# Fitting an antibody to a plasmid stabilization protein

A surface that mixes exposed aromatic rings with charged side chains poses a chemical problem: a binder must cover the rings while leaving the charges access to water or a suitable partner. Here that surface belongs to a plasmid stabilization protein from Micrococcales, and the binder is an antibody Fv. All structures and outcomes come from computer predictions rather than measurements.

Target sequence, possibly a single domain: MRFTQREHPEARDELRAGALWYDDPATGQELLDATLHARRSIAAAPDAWPPFGIEDRPPVVRKKRVRGFPYLVIYYVMAGEIVIVAYAHEKRLPGYWAQRVEKLT

Starting antibody: VH: EVQLQESGPSLVKPSQTLSLTCSVTGDSITSNFWSWIRKFPGNKLEYMGYISFHGDTIYHPSLKSRISITRDTSKNQHYLQLSSVTTEDTATYYCANGQLKYWGEGTLVTVSA VL: DIVLTQSPATLSVTPGDSVSLSCRASQSVKRILHWYQQKSHESPRLLIKYASKLESGIPSRFSGSGSGTDFTLSINSVETEDFGMYFCQQSLEPSPTFGGGTKLEIK

Predicted complex (target, then binder):
């Protein structure tokens, strides 16, 4: 099954800030490449990655570690679409992105 | 070219809140990350936390309940507040950019009754 | 937290000697390790970033090497202005950490 992906604007801002924080083009590019790899892994198997939601209710929020960097891709699946809600630093409070999650009616 | 300068009290009593200001010149505080670092007696450095382009913060886990980093973009300043201080918080406090290339001169804060 | 262990704690040398300072990380930091010098009553000065990249304005007698967990700062032909503290710092993981420092002092 093929899923489209969309990205919350605040998640995009987090990734850009992460890449710029290293202040090294090669390292920033490594972060972007690792993030793209994580998103491809999510697309290939959207249900394979650990739950990370605060609530035990739909939608199920999941995390995928960005290999080699202290970032998690935080996402959920709704209506056949993968929604990226955060590229979260591991040291940030879990669930700070909760308001970005669209709830089922 | 980027210059940072810490200011605030040099003596704080236990249980009070330590408040420091970092004034930045030569760059806009909205174009970088801004950090606080402290150096304890005995030359141990501790990264305290930062504030990002967007105003988001990351704090050292041991300080999370007591630390606040904020900014005022109109004054080109960022601030450290550390509540409930003890003598163990006696240190030289530095502000710096997020990549720790540009450092302020540092200010010694002594916590003593 | 990633712990950075610097050795030796103190290194006593004569000007003109060449020296190496060690920094070992408790887990891989890739190449995202930086070196600072701090002289008495001064702020830290960035010397080397990303294990081996010399900062602008830093003398070429300073060099860095390593990746993963083992890193070295080398000073060829130590000059009198080089005495002071040296710290390593990683910025891979959330909340960067510093090593305990190596004091380079005159013998």
């Amino acid at each position: 099954m093929r899923f489209t992906q969309r990205e919350h604007p605040e998640a995009r801002d987090e990734l850009r800030a992460g890449a710029l924080w290293y202040d090294d083009p090669a390292t920033g590019q490594e972060l972007l490449d690792a993030t793209l790899h994580a998103r491809r892994s999510i697309a290939a198997a959207p249900d394979a990655w650990p739950p990370f939601g605060i609530e035990d209710r739909p939608p199920v929020v999941r995390k995928k570690r960005v290999r080699g960097f202290p970032y998690l891709v935080i996402y959920y699946v709704m209506a056949g679409e993968i929604v990226i809600v955060a590229y979260a630093h591991e040291k940030r409070l879990p669930g700070y992105w909760a308001q970005r999650v669209e709830k089922l009616t | 070219e980027v210059q940072l300068q810490e200011s605030g009290p040099s003596l704080v009593k236990p249980s009070q809140t330590l408040s420091l200001t970092c004034s930045v010149t030569g760059d806009s505080i909205t174009s970088n990350f801004w950090s606080w670092i402290r150096k304890f007696p005995g030359n141990k450095l501790e990264y305290m936390g930062y504030i990002s382009f967007h105003g988001d913060t990351i704090y050292h886990p041991s300080l999370k309940s007591r630390i606040s980093i904020t900014r005022d973009t109109s004054k080109n300043q960022h601030y450290l507040q550390l509540s409930s201080v003890t003598t163990e918080d006696t240190a030289t406090y530095y502000c710096a950019n997020g990549q720790l290339k540009y450092w302020g001169e540092g200010t010694l804060v002594t916590v003593s009754a | 937290d990633i712990v950075l262990t610097q050795s030796p704690a103190t290194l006593s040398v004569t000007p003109g000697d060449s020296v190496s300072l060690s920094c070992r990380a408790s887990q891989s930091v890739k190449r995202i390790l930086h070196w600072y010098q701090q002289k008495s009553h001064e702020s830290p000065r960035l010397l080397i970033k990303y294990a081996s990249k010399l900062e602008s304005g830093i003398p070429s007698r300073f060099s860095g090497s390593g990746s993963g967990t083992d890193f070295t700062l080398s000073i060829n032909s130590v000059e009198t202005e080089d005495f002071g503290m040296y710290f390593c710092q990683q910025s891979l993981e959330p909340s960067p950490t510093f090593g305990g420092g190596t004091k380079l002092e005159i013998k």

Numbering runs sequentially along each chain rather than following an antibody scheme. The site includes helical target residues A17, L20, W21 and Y22, and loops bearing D23 and D24, G68 to P70, and E90 to R92. Each trial modifies the working design, the best so far, and is compared with it.

## The light chain around target Y22 and P70

In trial 1, the light-chain K30D+P94D variant has a far weaker predicted hold on the target. Light-chain K30, in CDR-L1, forms a salt bridge with target E30 and rests on G68 and F69. Light-chain P94, in CDR-L3, lies against target P70, E90 and K91. The variant has no reliable pose. Both new carboxylates could meet acidic neighbors, but their effects cannot be separated.

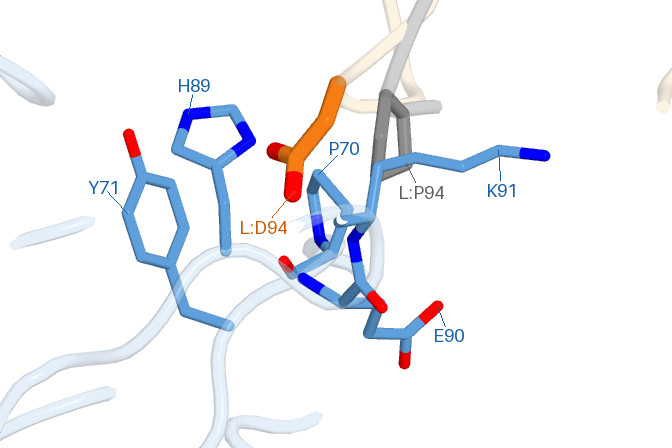
Light-chain P94D laid onto the earlier pose near target P70, E90 and K91, with the old side chain gray, the new one orange and target residues blue. Dashes in these pictures mark polar contacts in a single prediction; the description keeps to bonds found in a majority of the models.

With light-chain I32E, trial 2, the binder is predicted to grip far worse. The isoleucine, in CDR-L1, nestles against target Y22 and T27, and the variant cannot be placed confidently. Glutamate probably pays heavily to shed water in a spot suited to hydrocarbon.

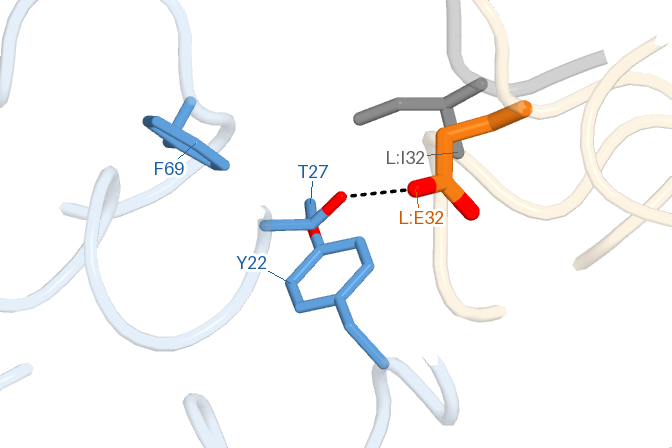
Light-chain I32E beside target Y22, T27 and F69.

In trial 3, light-chain L92D+S95T weakens predicted binding greatly. In CDR-L3, the leucine covers target F69 and P70 while its backbone hydrogen-bonds to Y22, and the serine touches target K91. No dependable pose remains. A charge against nonpolar rings is a plausible cause, though the threonine may contribute.

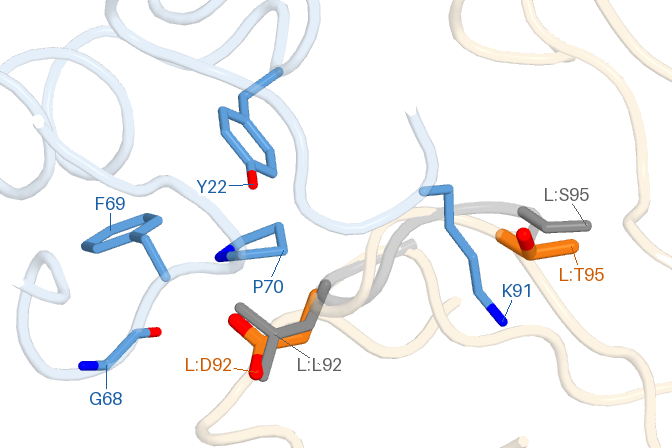
Light-chain L92D+S95T laid onto the earlier pose near target Y22, F69, P70 and K91.

Trial 4 pairs heavy-chain Y50K with light-chain E93Y, and the working design is the better predicted binder by far. Heavy-chain Y50, in CDR-H2, only grazes target W21, while light-chain E93 sits near the like-charged target E90. Removing that repulsion should help in principle, yet the variant's placement is uncertain. Lysine may be poorly tolerated beside the tryptophan, but neither change is tested alone.

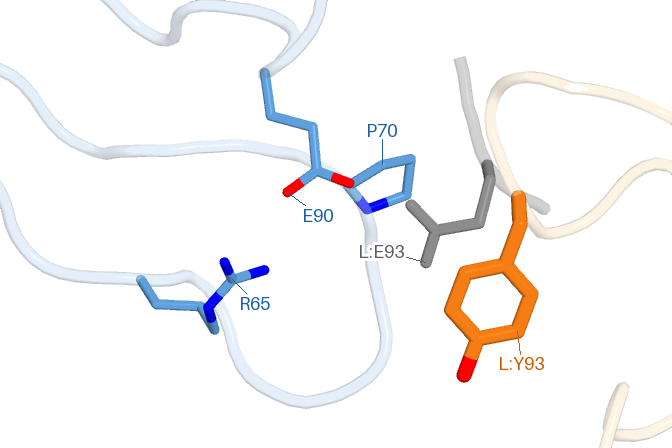
Light-chain E93Y near target R65, P70 and E90.

In trial 5, the light-chain Y50H+S95P variant has a stronger predicted hold and becomes the working design. In CDR-L2, histidine keeps the tyrosine's hydrogen bond to the backbone of target Y22 and its packing on Y22 and D24, though contact with T27 drops out here. The proline gives up the serine's contact with target K91. Elsewhere, light-chain K49 gains a salt bridge with target D23, and light-chain D1 loses its bridge with target K91. The smaller ring may fit better, or proline may stiffen CDR-L3; the credit belongs to the pair.

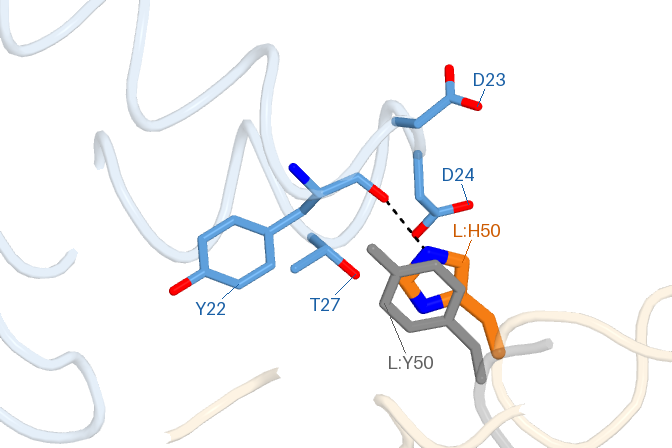
Light-chain Y50H beside target Y22, D23, D24 and T27.

## Both chains along the W21 helix

With light-chain L92K+P96L, trial 6, the predicted grip is far worse. The leucine now lies on target Y22 and F69, and the proline on target W21. The variant finds no convincing pose, perhaps because it both introduces a charge among rings and reshapes CDR-L3.

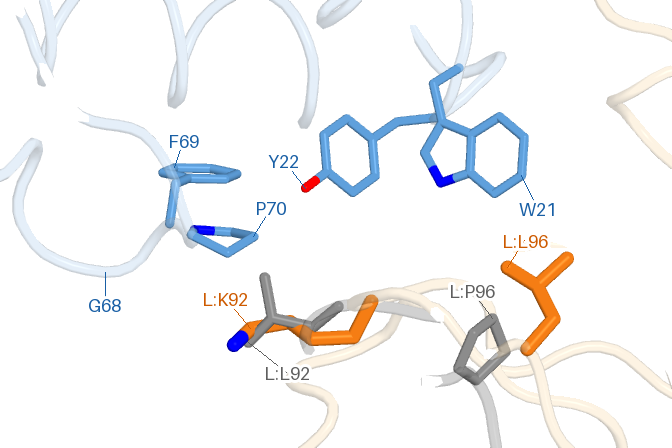
Light-chain L92K+P96L near target W21, Y22 and F69.

In trial 7, heavy-chain F33N with light-chain P94V sharply weakens predicted binding. The phenylalanine, in CDR-H1, spans target A17, L20 and W21, and the proline meets target P70, H89 and K91. The variant's pose is unreliable. Asparagine offers little nonpolar surface and valine frees the loop backbone, so either could be responsible.

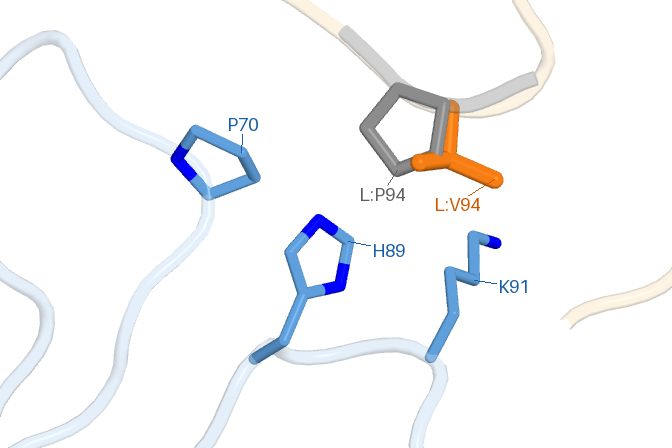
Light-chain P94V near target P70, H89 and K91.

Between the working design and the light-chain H50K variant of trial 8, predictions strongly favor the working design. Histidine hydrogen-bonds to the backbone of target Y22 and packs on Y22 and D24, whereas lysine yields no trustworthy pose despite the nearby acids. Since tyrosine also makes these contacts, a flat polar ring seems to matter more than positive charge.

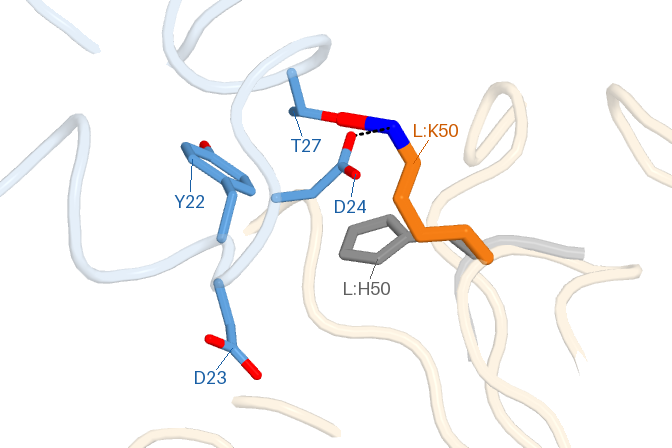
Light-chain H50K beside target Y22, D23 and D24.

In trial 9, the heavy-chain F53L variant has a stronger predicted hold, and the change is kept. Both side chains, in CDR-H2, cover target A17 and L20, while heavy-chain Q99 loses a hydrogen bond to the backbone of target W21. These contacts do not explain the gain, though leucine may fit the aliphatic patch more comfortably.

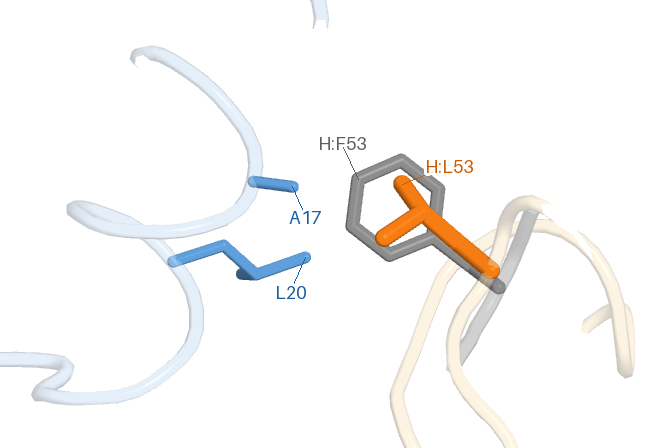
Heavy-chain F53L against target A17 and L20.

## CDR-H2 and the light-chain contacts near target F69

With heavy-chain D56W and light-chain I32Y, trial 10, the binder is predicted to grip far worse. Tryptophan, in CDR-H2, loses the aspartate's salt bridge with target R92 but packs on E14, A17 and R92. Tyrosine keeps the isoleucine's contacts and adds a hydrogen bond to target T27. Although further contacts appear elsewhere, light-chain K30 and L92 both leave target F69. The extra bulk may shift the antibody off that ring, with neither change singled out.

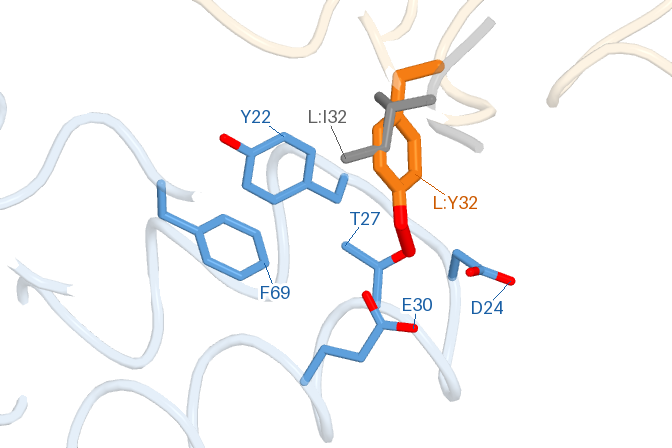
Light-chain I32Y near target Y22, T27 and F69.

In trial 11, light-chain L92P severely weakens predicted binding. The leucine's packing on target Y22 and F69 gives way to an uncertain pose. Proline is also nonpolar, but it is shorter and restricts the backbone, suggesting that reach and shape matter here.

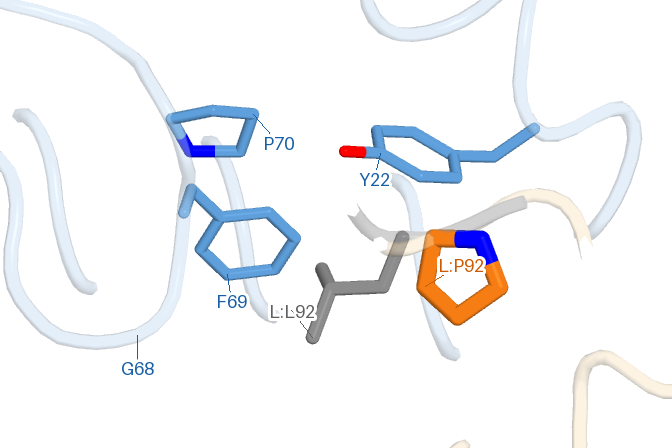
Light-chain L92P near target Y22, F69 and P70.

Of the working design and trial 12's light-chain R31K variant, neither is the better predicted binder, so arginine stays. Neither side chain holds a steady target contact in this comparison, and the swap preserves the charge in CDR-L1.

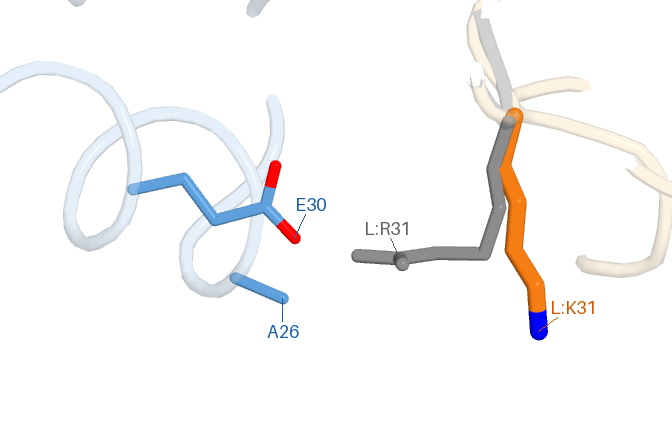
Light-chain R31K near target A26 and E30.

In trial 13, the heavy-chain D56Y variant has a stronger predicted hold and is carried forward. The salt bridge with target R92 disappears, but tyrosine still packs on that arginine, and heavy-chain H54 gains contact with target E14. An aromatic face can suit arginine's flat, charged group, which may outweigh an exposed ion pair. Tryptophan's earlier result could reflect its greater size or the accompanying change.

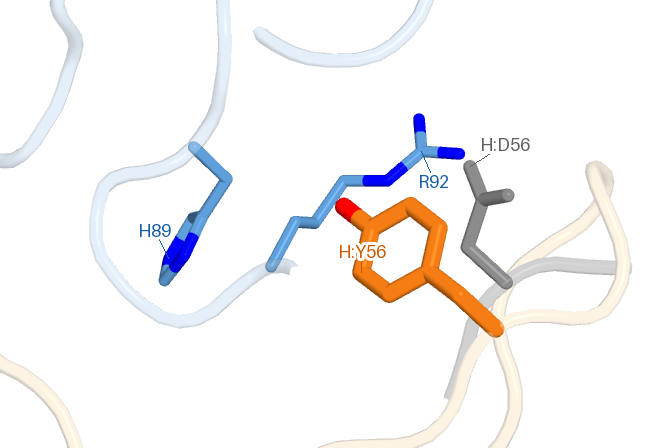
Heavy-chain D56Y beside target H89 and R92.

## CDR-H1 and CDR-L3 beside target L20 to Y22

With heavy-chain S31N, trial 14, the predicted grip is about the same, and serine stays. Both small polar residues merely brush target L20 from CDR-H1, so little seems to be at stake.

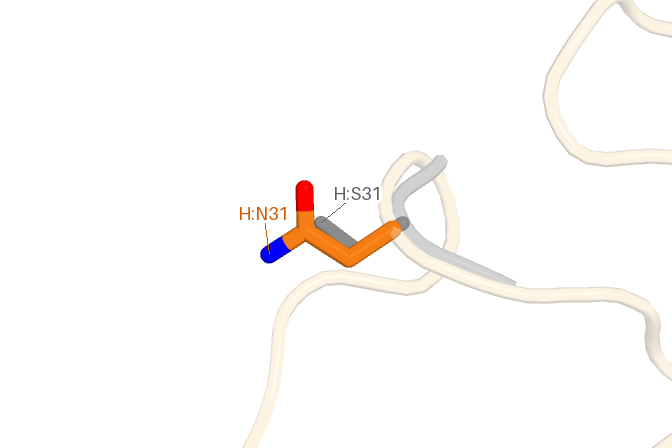
Heavy-chain S31N, with no target residue close enough to be drawn.

In trial 15, light-chain S91N leaves predicted binding essentially as it is and is not adopted. Both residues touch target W21 and hydrogen-bond to it through their own backbone, which may explain the tolerance. Heavy-chain H54 loses contact with target E14 at no evident cost.

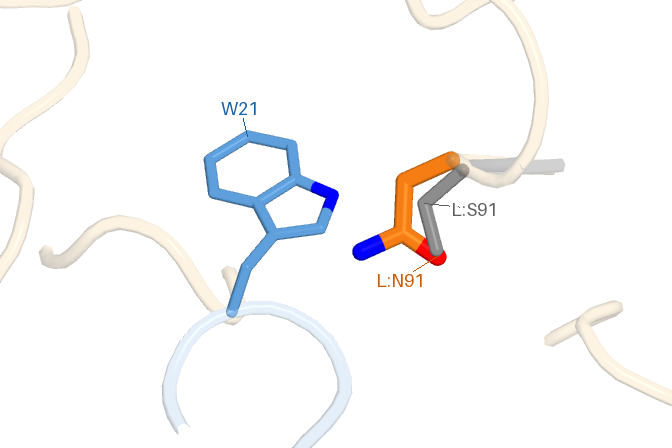
Light-chain S91N beside target W21.

Between the working design and trial 16's light-chain L92F variant, the better predicted binder is the working design. Phenylalanine keeps the leucine's contacts with target Y22 and F69, reaches G68 and P70, and adds a backbone hydrogen bond to Y22. Among other shifts, however, light-chain K30 leaves target G68 and light-chain H50 stops packing on target Y22. The larger ring may displace its neighbors.

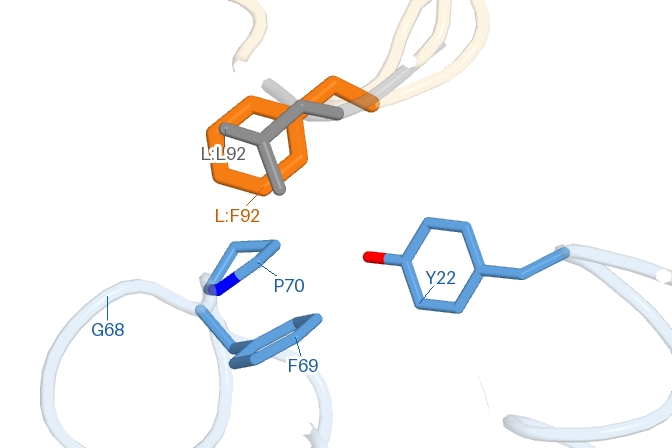
Light-chain L92F against target Y22, G68, F69 and P70.

## What this target wants from a binder

The best design carries heavy-chain F53L+D56Y and light-chain Y50H+S95P. It has a confidently modelled interface and is predicted to bind far better than the starting antibody.

Final sequence: VH: EVQLQESGPSLVKPSQTLSLTCSVTGDSITSNFWSWIRKFPGNKLEYMGYISLHGYTIYHPSLKSRISITRDTSKNQHYLQLSSVTTEDTATYYCANGQLKYWGEGTLVTVSA VL: DIVLTQSPATLSVTPGDSVSLSCRASQSVKRILHWYQQKSHESPRLLIKHASKLESGIPSRFSGSGSGTDFTLSINSVETEDFGMYFCQQSLEPPPTFGGGTKLEIK

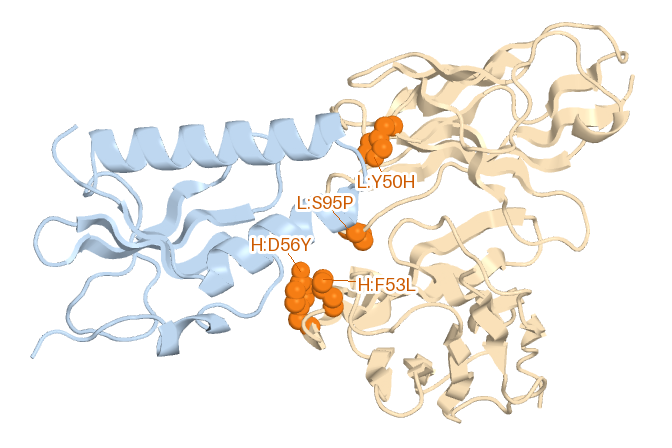
The final complex, with the target pale blue, the binder pale orange and side chains that differ from the start as orange spheres.

The predictions favor well-fitted nonpolar cover for the target's rings. Light-chain I32 and L92 serve target Y22, with the leucine also covering F69 and outperforming both proline and phenylalanine. Light-chain position 50 suits a polar ring that can hydrogen-bond to the backbone of target Y22. On the heavy chain, leucine is favored at 53, over target A17 and L20, and tyrosine at 56, against target R92.

Heavy-chain F33 and light-chain P96 cover target W21, and light-chain P94 meets target P70. They look worth keeping, though each was replaced only in combination. Heavy-chain 31 and light-chain 31 and 91 tolerate conservative swaps.

Charges appear best left at the rim, where the final model pairs light-chain R31, K53 and E93 with target E30, D24 and R65, respectively. The predictions argue against charges beside target W21, Y22 and F69, and against bulk that adds contacts while dislodging its neighbors.